# Nanobody mutants against a bacterial ChrR-like cupin domain

The site on this bacterial ChrR-like cupin domain-containing protein posed a problem of mixed chemistry. Its strands and loops placed nonpolar side chains among acidic and basic ones, so a binder had to cover greasy surface without leaving polar groups buried and unpaired. Every effect on binding described here, like every structure, was predicted by computation and not measured.

Target sequence: MSLDRPPVPYHDLDLSEGWEQVPGGAPGVEQKMLSDVLDEEAKRGVRTRLIRFRPGTVAPDVFLHDYWEEVYLIEGTLIMGCDREGRGGSAHAAPGYACRPPGTPHGPFASPQGCLFFEIQYYA

Starting nanobody sequence: QVQLVESGGGLVQAGGSLRLSCAASGFTFRDNAHAWYRQAPGKQRELVAAIFIPGNTVYADFVKGRFTISRGNAKNTVYLQMNSLSVEDTAVYYCATFEKRGEGATLTYWGQGTQVTVSS

The predicted pose of the binder on its target:
Amino acid sequence: MSLDRPPVPYHDLDLSEGWEQVPGGAPGVEQKMLSDVLDEEAKRGVRTRLIRFRPGTVAPDVFLHDYWEEVYLIEGTLIMGCDREGRGGSAHAAPGYACRPPGTPHGPFASPQGCLFFEIQYYA
Amino acid sequence: QVQLVESGGGLVQAGGSLRLSCAASGFTFRDNAHAWYRQAPGKQRELVAAIFIPGNTVYADFVKGRFTISRGNAKNTVYLQMNSLSVEDTAVYYCATFEKRGEGATLTYWGQGTQVTVSS
């Protein structure tokens, strides 16, 4: 089955405005949706988006999902594996990359200086 | 209040089997993902198996087909059937449940753990 994913012509992105809160995410975790045909009920599709952590953001949740996730850290620094208050963990400066198979727990995260990354999530 | 209680651990000979159970209360069991983790002395806690809605499963590479995670929704219980055990499987096994918060984010609840010891 095809993804039934409509084409999006090349266009400039404005990173200065137009950010929206990630639904259910911690304050300061924001997104720009590039394409979203991910269907968790049907276990199909793919989502691509930009994620921004505003400076000082702590995302205290652990993430666990049954889809694949790839992330490319474009700018800034992301702390991974901190506690729920953002303490500890390991700091990673851009550029960086991770590919997380289904069932890979990840988080919490923090970004004292802020960061920007590209994220693609999909069912294989 | 959410409670997870593991049972079924113990001492077993290498090559043997155990069935772990995790009884859950205080939340909507059938709406959550559930998992078993383990922690050997001096090591980090690691995923063993996870079960998602509506029932798809994921296993760590070291399981190699020996373990099976399942759920009994009528009994609010998650099971781990462990076969062909070896000394390397000795660890405290923890049940976890993951209350969905959206976009893959979860609130994680942990049990107290049950010891599994495999003798050679």
């Amino acid at each position: 089955m095809s993804l039934d994913r409509p084409p999006v012509p090349y266009h400039d992105l404005d990173l200065s405005e137009g950010w929206e809160q990630v639904p259910g995410g911690a304050p300061g975790v924001e997104q720009k949706m590039l394409s979203d045909v991910l269907d968790e009920e049907a276990k199909r599709g793919v989502r691509t988006r930009l994620i921004r952590f505003r400076p000082g953001t702590v995302a205290p949740d652990v993430f666990l999902h049954d889809y694949w996730e790839e992330v490319y850290l474009i700018e800034g620094t992301l702390i991974m594996g901190c506690d729920r208050e953002g303490r500890g963990g390991s700091a990673h400066a851009a550029p960086g990359y991770a590919c997380r198979p289904p069932g890979t727990p990840h988080g919490p995260f923090a970004s004292p200086q802020g960061c920007l990354f590209f994220e693609i999530q999909y069912y294989a | 209040q959410v409670q997870l209680v593991e049972s079924g651990g113990g001492l077993v000979q290498a090559g043997g089997s155990l069935r772990l159970s995790c009884a859950a209360s205080g939340f909507t069991f059938r709406d959550n993902a559930h998992a078993w983790y383990r922690q050997a002395p001096g090591k980090q806690r690691e995923l063993v198996a996870a079960i998602f809605i509506p029932g798809n499963t994921v296993y760590a590479d070291f399981v190699k087909g020996r373990f099976t995670i399942s759920r009994g929704n009528a009994k609010n219980t998650v099971y781990l059937q462990m076969n062909s055990l070896s000394v390397e499987d000795t660890a405290v096994y923890y049940c976890a449940t993951f209350e969905k918060r959206g976009e893959g984010a979860t609130l994680t609840y942990w049990g107290q753990g049950t010891q599994v010891t495999v003798s050679s």

Residues were numbered sequentially along each chain, without an antibody numbering scheme. Each mutant was compared with the parent sequence, meaning the best design up to that point. The first parent was the starting nanobody, which could not be placed on the target with confidence.

1. Phe52Ile, in CDR2, left predicted binding about the same. The mutation exchanged a flat aromatic ring for a branched aliphatic side chain and kept the position nonpolar. Neither version had a reliable placement on the target, so no contacts could be compared, and Phe52 stayed.

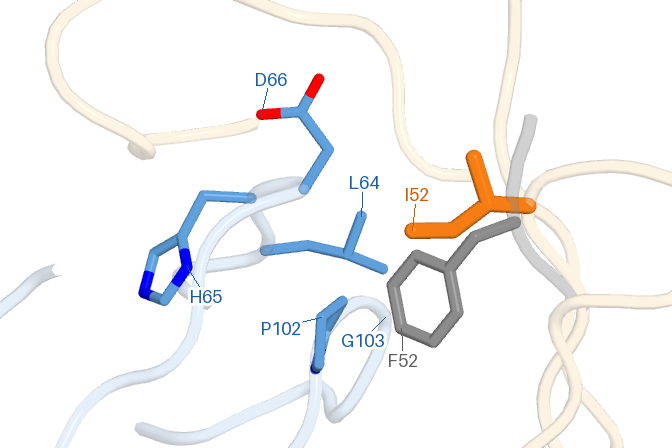
Phe52Ile, with the parent superimposed on the mutant's pose, showing the old side chain in gray, the new one in orange, and target Leu64, His65, Asp66, Pro102 and Gly103 in blue. The close-ups each come from a single predicted structure, whose polar contacts are dashed; the description keeps to bonds found in a majority of the models.

2. Ile53Val, at the next CDR2 position, was predicted to be harmless but brought no gain. Valine preserved the branching of isoleucine with one carbon fewer. The binding mode remained uncertain after this conservative change, and the parent sequence was kept.

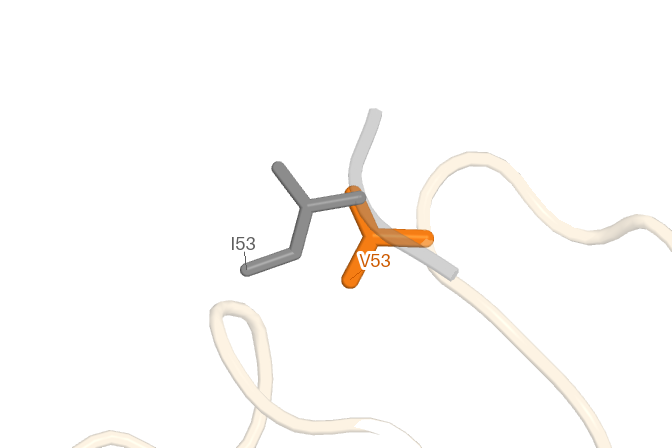
Ile53Val, with no target residue near enough to be drawn.

3. Gly102Asp, in CDR3, was predicted to impair binding. Aspartate added a negative charge and removed some of the backbone freedom of glycine, either of which might have disfavored a useful loop shape. With no trustworthy complex for either sequence, the cause stayed open. Gly102 was retained.

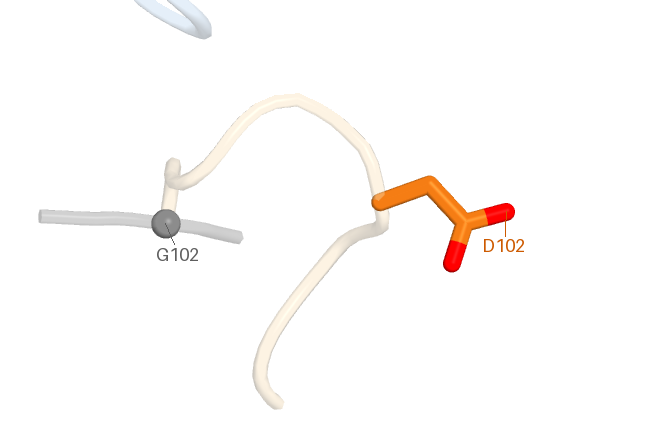
Gly102Asp, with the parent superimposed on the mutant's pose and no target residue within drawing range.

4. With Val58Ala, in CDR2, predicted binding was weaker. Trimming valine to a methyl group reduced the nonpolar surface on offer, which may have mattered, but neither nanobody was positioned reliably enough to identify a lost contact. The mutation was dropped.

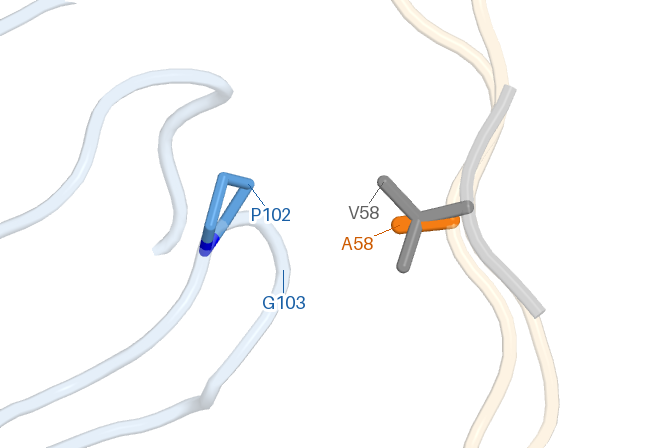
Val58Ala beside target Pro102 and Gly103.

5. Phe98Tyr, in CDR3, made predicted binding far stronger. Where the parent had lacked a well-defined placement, the mutant had one, with binder Tyr98 resting against target Phe63 and Leu64. An aromatic ring suited this nonpolar stretch of strand, although the only chemical addition was a hydroxyl group. No hydrogen bond was identified for that group, so the contacts did not explain why it mattered so much. This mutant became the parent sequence.

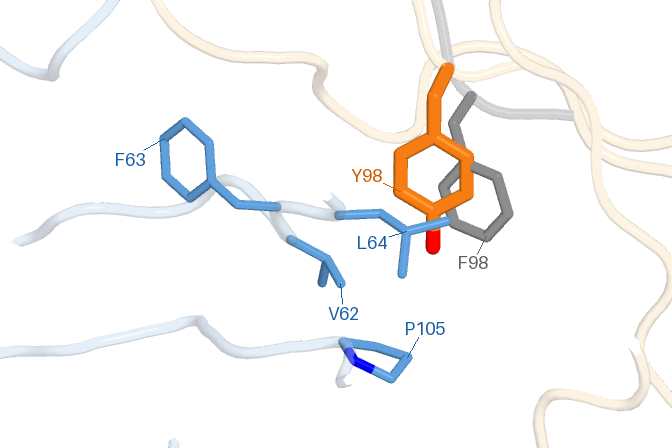
Phe98Tyr with target Val62, Phe63, Leu64 and Pro105.

6. The predicted effect of Phe52Tyr was strongly negative. In the parent, this CDR2 phenylalanine lay against target Leu64, His65 and Asp66, whereas the mutant could no longer be placed with confidence. The added hydroxyl may have lacked room or a suitable partner there. The same chemical change thus had opposite effects at binder positions 98 and 52, and Phe52 was kept.

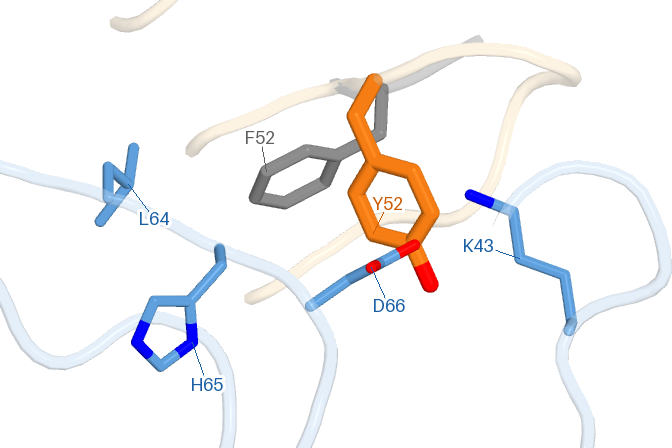
Phe52Tyr, with the mutant superimposed on the parent's pose, near target Lys43, Leu64, His65 and Asp66.

7. The Pro54Ser mutant was predicted to bind much more weakly. Proline at this CDR2 position had only grazed target Lys43, and serine made similarly faint contact with target Lys43 and Asp66. Next door, however, the backbone of binder Ile53 lost its hydrogen bond to that lysine. The rigid proline ring had probably held the loop in a shape that presented this backbone, and it remained in the parent sequence.

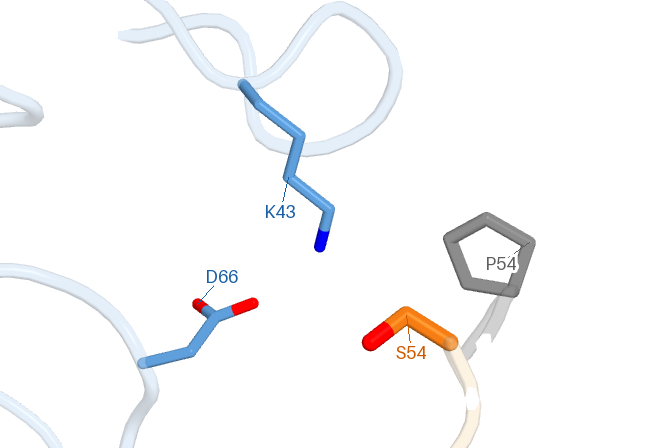
Pro54Ser near target Lys43 and Asp66.

8. Gly104Asn, in CDR3, was predicted to improve binding. Glycine had made no consistent contact with the target, while asparagine settled against target Phe63. Binder Thr106 gave up its own contact with that ring in the process. The exchange was apparently favorable, perhaps because a flat amide can lie closely against an aromatic ring, or because replacing glycine steadied the loop. Asn104 was carried forward with Tyr98.

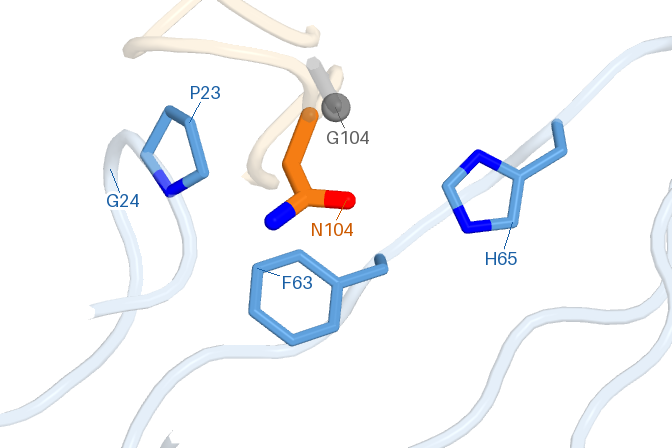
Gly104Asn with target Pro23, Gly24, Phe63 and His65.

9. Ala105Ser, also in CDR3, had an essentially neutral predicted effect. Alanine and serine both formed a main-chain hydrogen bond with the backbone of target Leu64. That bond used no side-chain atoms, which could explain why a small added hydroxyl made little difference. The parent sequence was unchanged.

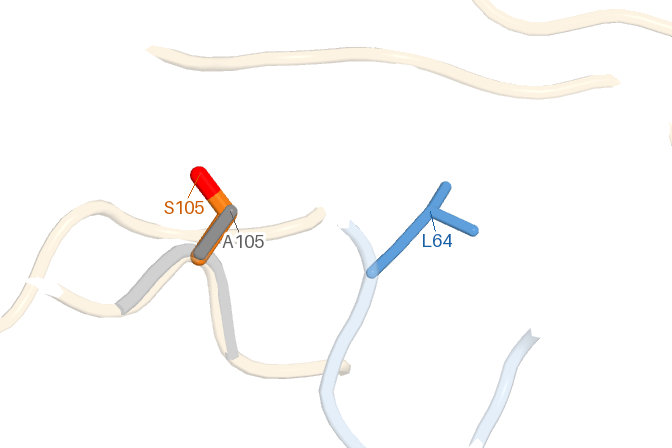
Ala105Ser beside target Leu64.

10. Tyr98Ile was predicted to be very harmful. Tyrosine had spanned target Phe63 and Leu64, but isoleucine reached only Leu64. Further along CDR3, binder Glu103 lost its contact with target Val22 and its salt bridge to target Arg47, and came close to the like charge of target Asp36. A new hydrogen bond from binder Asn104 to the backbone of target Gly24, and a contact between binder Leu107 and target Leu64, did not compensate. These shifts suggested that tyrosine helped to seat the whole loop, and it was retained.

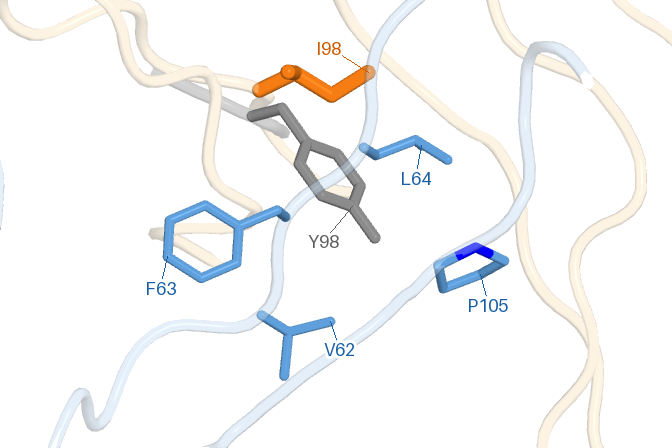
Tyr98Ile with target Val62, Phe63, Leu64 and Pro105.

11. The Glu103Asp mutant was predicted to bind about as tightly as its parent. This CDR3 glutamate had formed salt bridges with target Arg47 and Arg49, leaned on target Val22, and shared a backbone hydrogen bond with target Pro23. Aspartate preserved the salt bridges and the hydrogen bond, with its packing moving from Val22 to Pro23. The arginines seemed to accept a carboxylate on either length of side chain. Glu103 stayed.

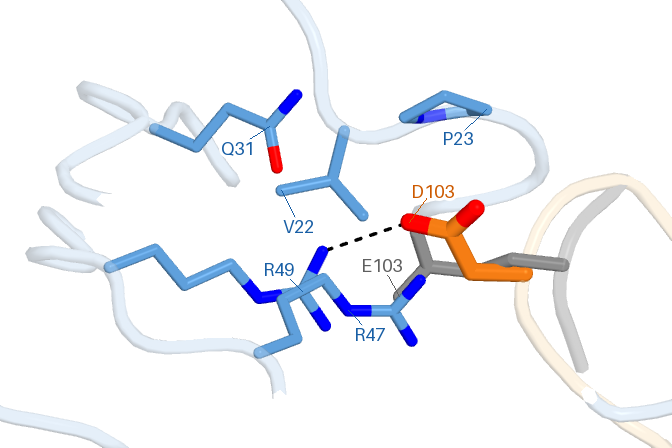
Glu103Asp among target Val22, Pro23, Gln31, Arg47 and Arg49.

12. Predicted binding was far weaker with Glu103Trp. Tryptophan kept the backbone hydrogen bond to target Pro23 and spread across target Pro23, Gln31, Met33 and Arg47, while binder Thr106 regained contact with target Phe63. The salt bridges to the target arginines, however, were gone. Set beside the tolerated aspartate, this implied that negative charge was worth more here than broad packing, although the bulk of the indole may also have hurt. The mutant was set aside.

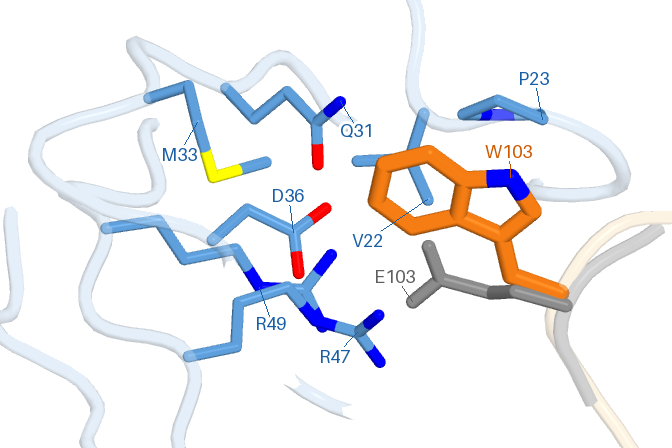
Glu103Trp among target Val22, Pro23, Gln31, Met33, Asp36, Arg47 and Arg49.

13. Ala105Val was predicted to impair binding severely. The backbone hydrogen bond with target Leu64 survived, but binder Tyr98 lost contact with target Phe63 as binder Thr106 gained it. Valine branches at its beta carbon, right beside the main chain, and bulk in that place may have nudged CDR3 out of its preferred fit. The parent sequence kept alanine.

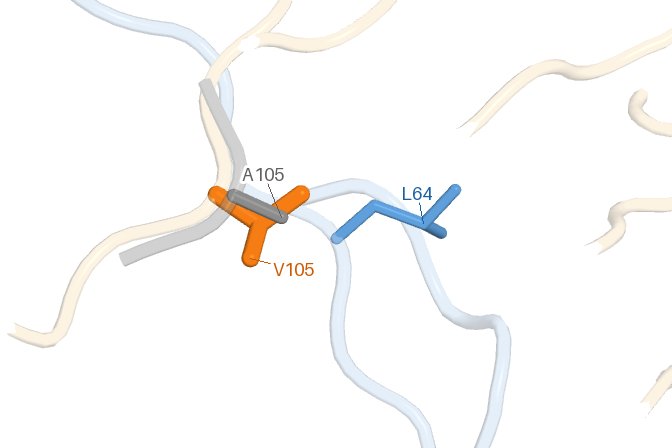
Ala105Val beside target Leu64.

14. Arg101Tyr, in CDR3, had a large negative predicted effect. Arginine had only brushed target Pro23 and Gly24, yet with tyrosine the nanobody no longer had a dependable binding mode. Such light contacts did not account for the loss. A role for arginine in loop shape or overall charge was possible, and it was left in place.

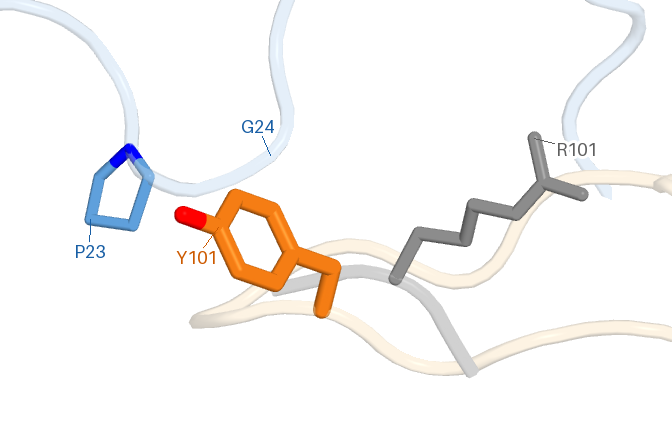
Arg101Tyr near target Pro23 and Gly24.

15. The Ala105Leu mutant was predicted to bind more tightly. Leucine maintained the backbone hydrogen bond with target Leu64, and binder Thr106 recovered its contact with target Phe63. That recovery could not be the whole explanation, since it had also occurred with valine, but this time binder Tyr98 kept its hold on Phe63 too. Branching one carbon further from the backbone may have let the loop make both contacts. Leu105 entered the parent sequence.

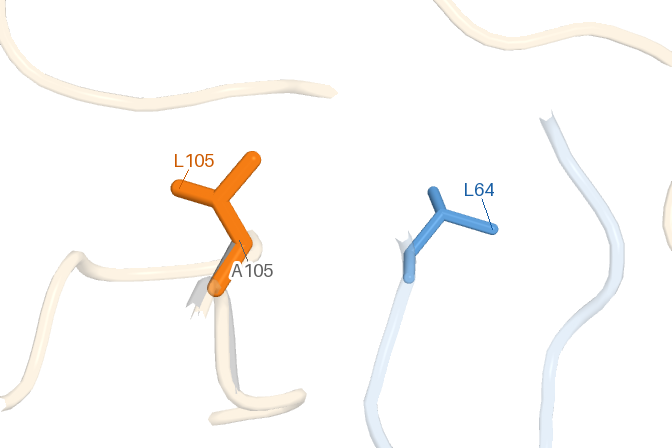
Ala105Leu beside target Leu64.

16. Leu105Tyr made no appreciable difference to predicted binding. The main-chain bond to target Leu64 persisted, and binder Glu103 added packing against target Pro23. Tolerance of so large a ring supported the idea that the difficulty with valine had come from its branch point rather than its size. Leu105 was retained.

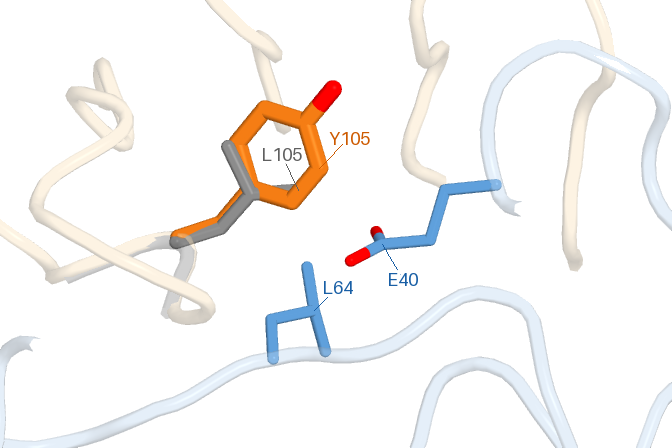
Leu105Tyr with target Glu40 and Leu64.

The best design of the series was Phe98Tyr/Gly104Asn/Ala105Leu. Its predicted binding was far stronger than that of the starting nanobody, and its interface was modelled with confidence.

Final nanobody sequence: QVQLVESGGGLVQAGGSLRLSCAASGFTFRDNAHAWYRQAPGKQRELVAAIFIPGNTVYADFVKGRFTISRGNAKNTVYLQMNSLSVEDTAVYYCATYEKRGENLTLTYWGQGTQVTVSS

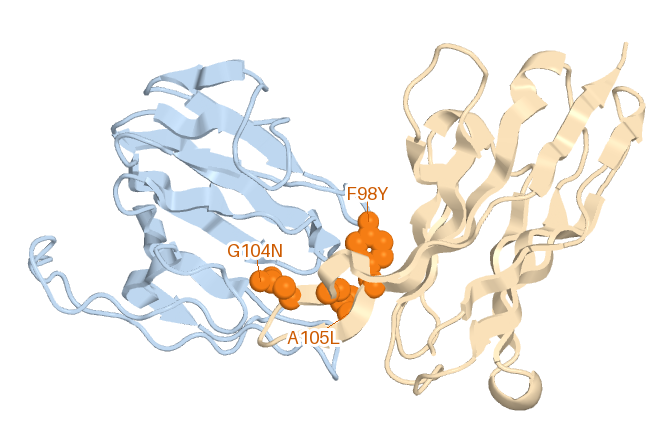
The whole final complex, with the target in pale blue, the nanobody in pale orange, and the side chains of Phe98Tyr/Gly104Asn/Ala105Leu as orange spheres.

Overall, the predictions favored a CDR3 that ran along the target strand from Val62 to Leu64. Binder Leu105 and Leu107 paired with its backbone, while Tyr98, Asn104 and Thr106 gathered around target Phe63. Tyrosine was much preferred to phenylalanine or isoleucine at position 98, asparagine was preferred to glycine at 104, and leucine or tyrosine served best at 105. Position 103 called for an acid, either glutamate or aspartate, facing target Arg47 and Arg49.

In CDR2, the predictions favored Phe52 against target Leu64 to Asp66, and Pro54 beside the backbone bond from Ile53 to target Lys43. Binder Val58 covered target Pro102 and Gly103 in the final model. Other contacts were never tested by mutation, including those of binder Lys100 with target Glu40, binder Asn56 with target Asp66, and framework Tyr37 and Leu47 with target Pro105.

The changes to avoid, by these predictions, were tyrosine at binder position 52, alanine at 58, aspartate at 102, a bulky neutral ring at 103 and beta-branched valine at 105. The predictions also argued for keeping Pro54 and Arg101, whose tested replacements were very costly even though both residues made only glancing contact with the target.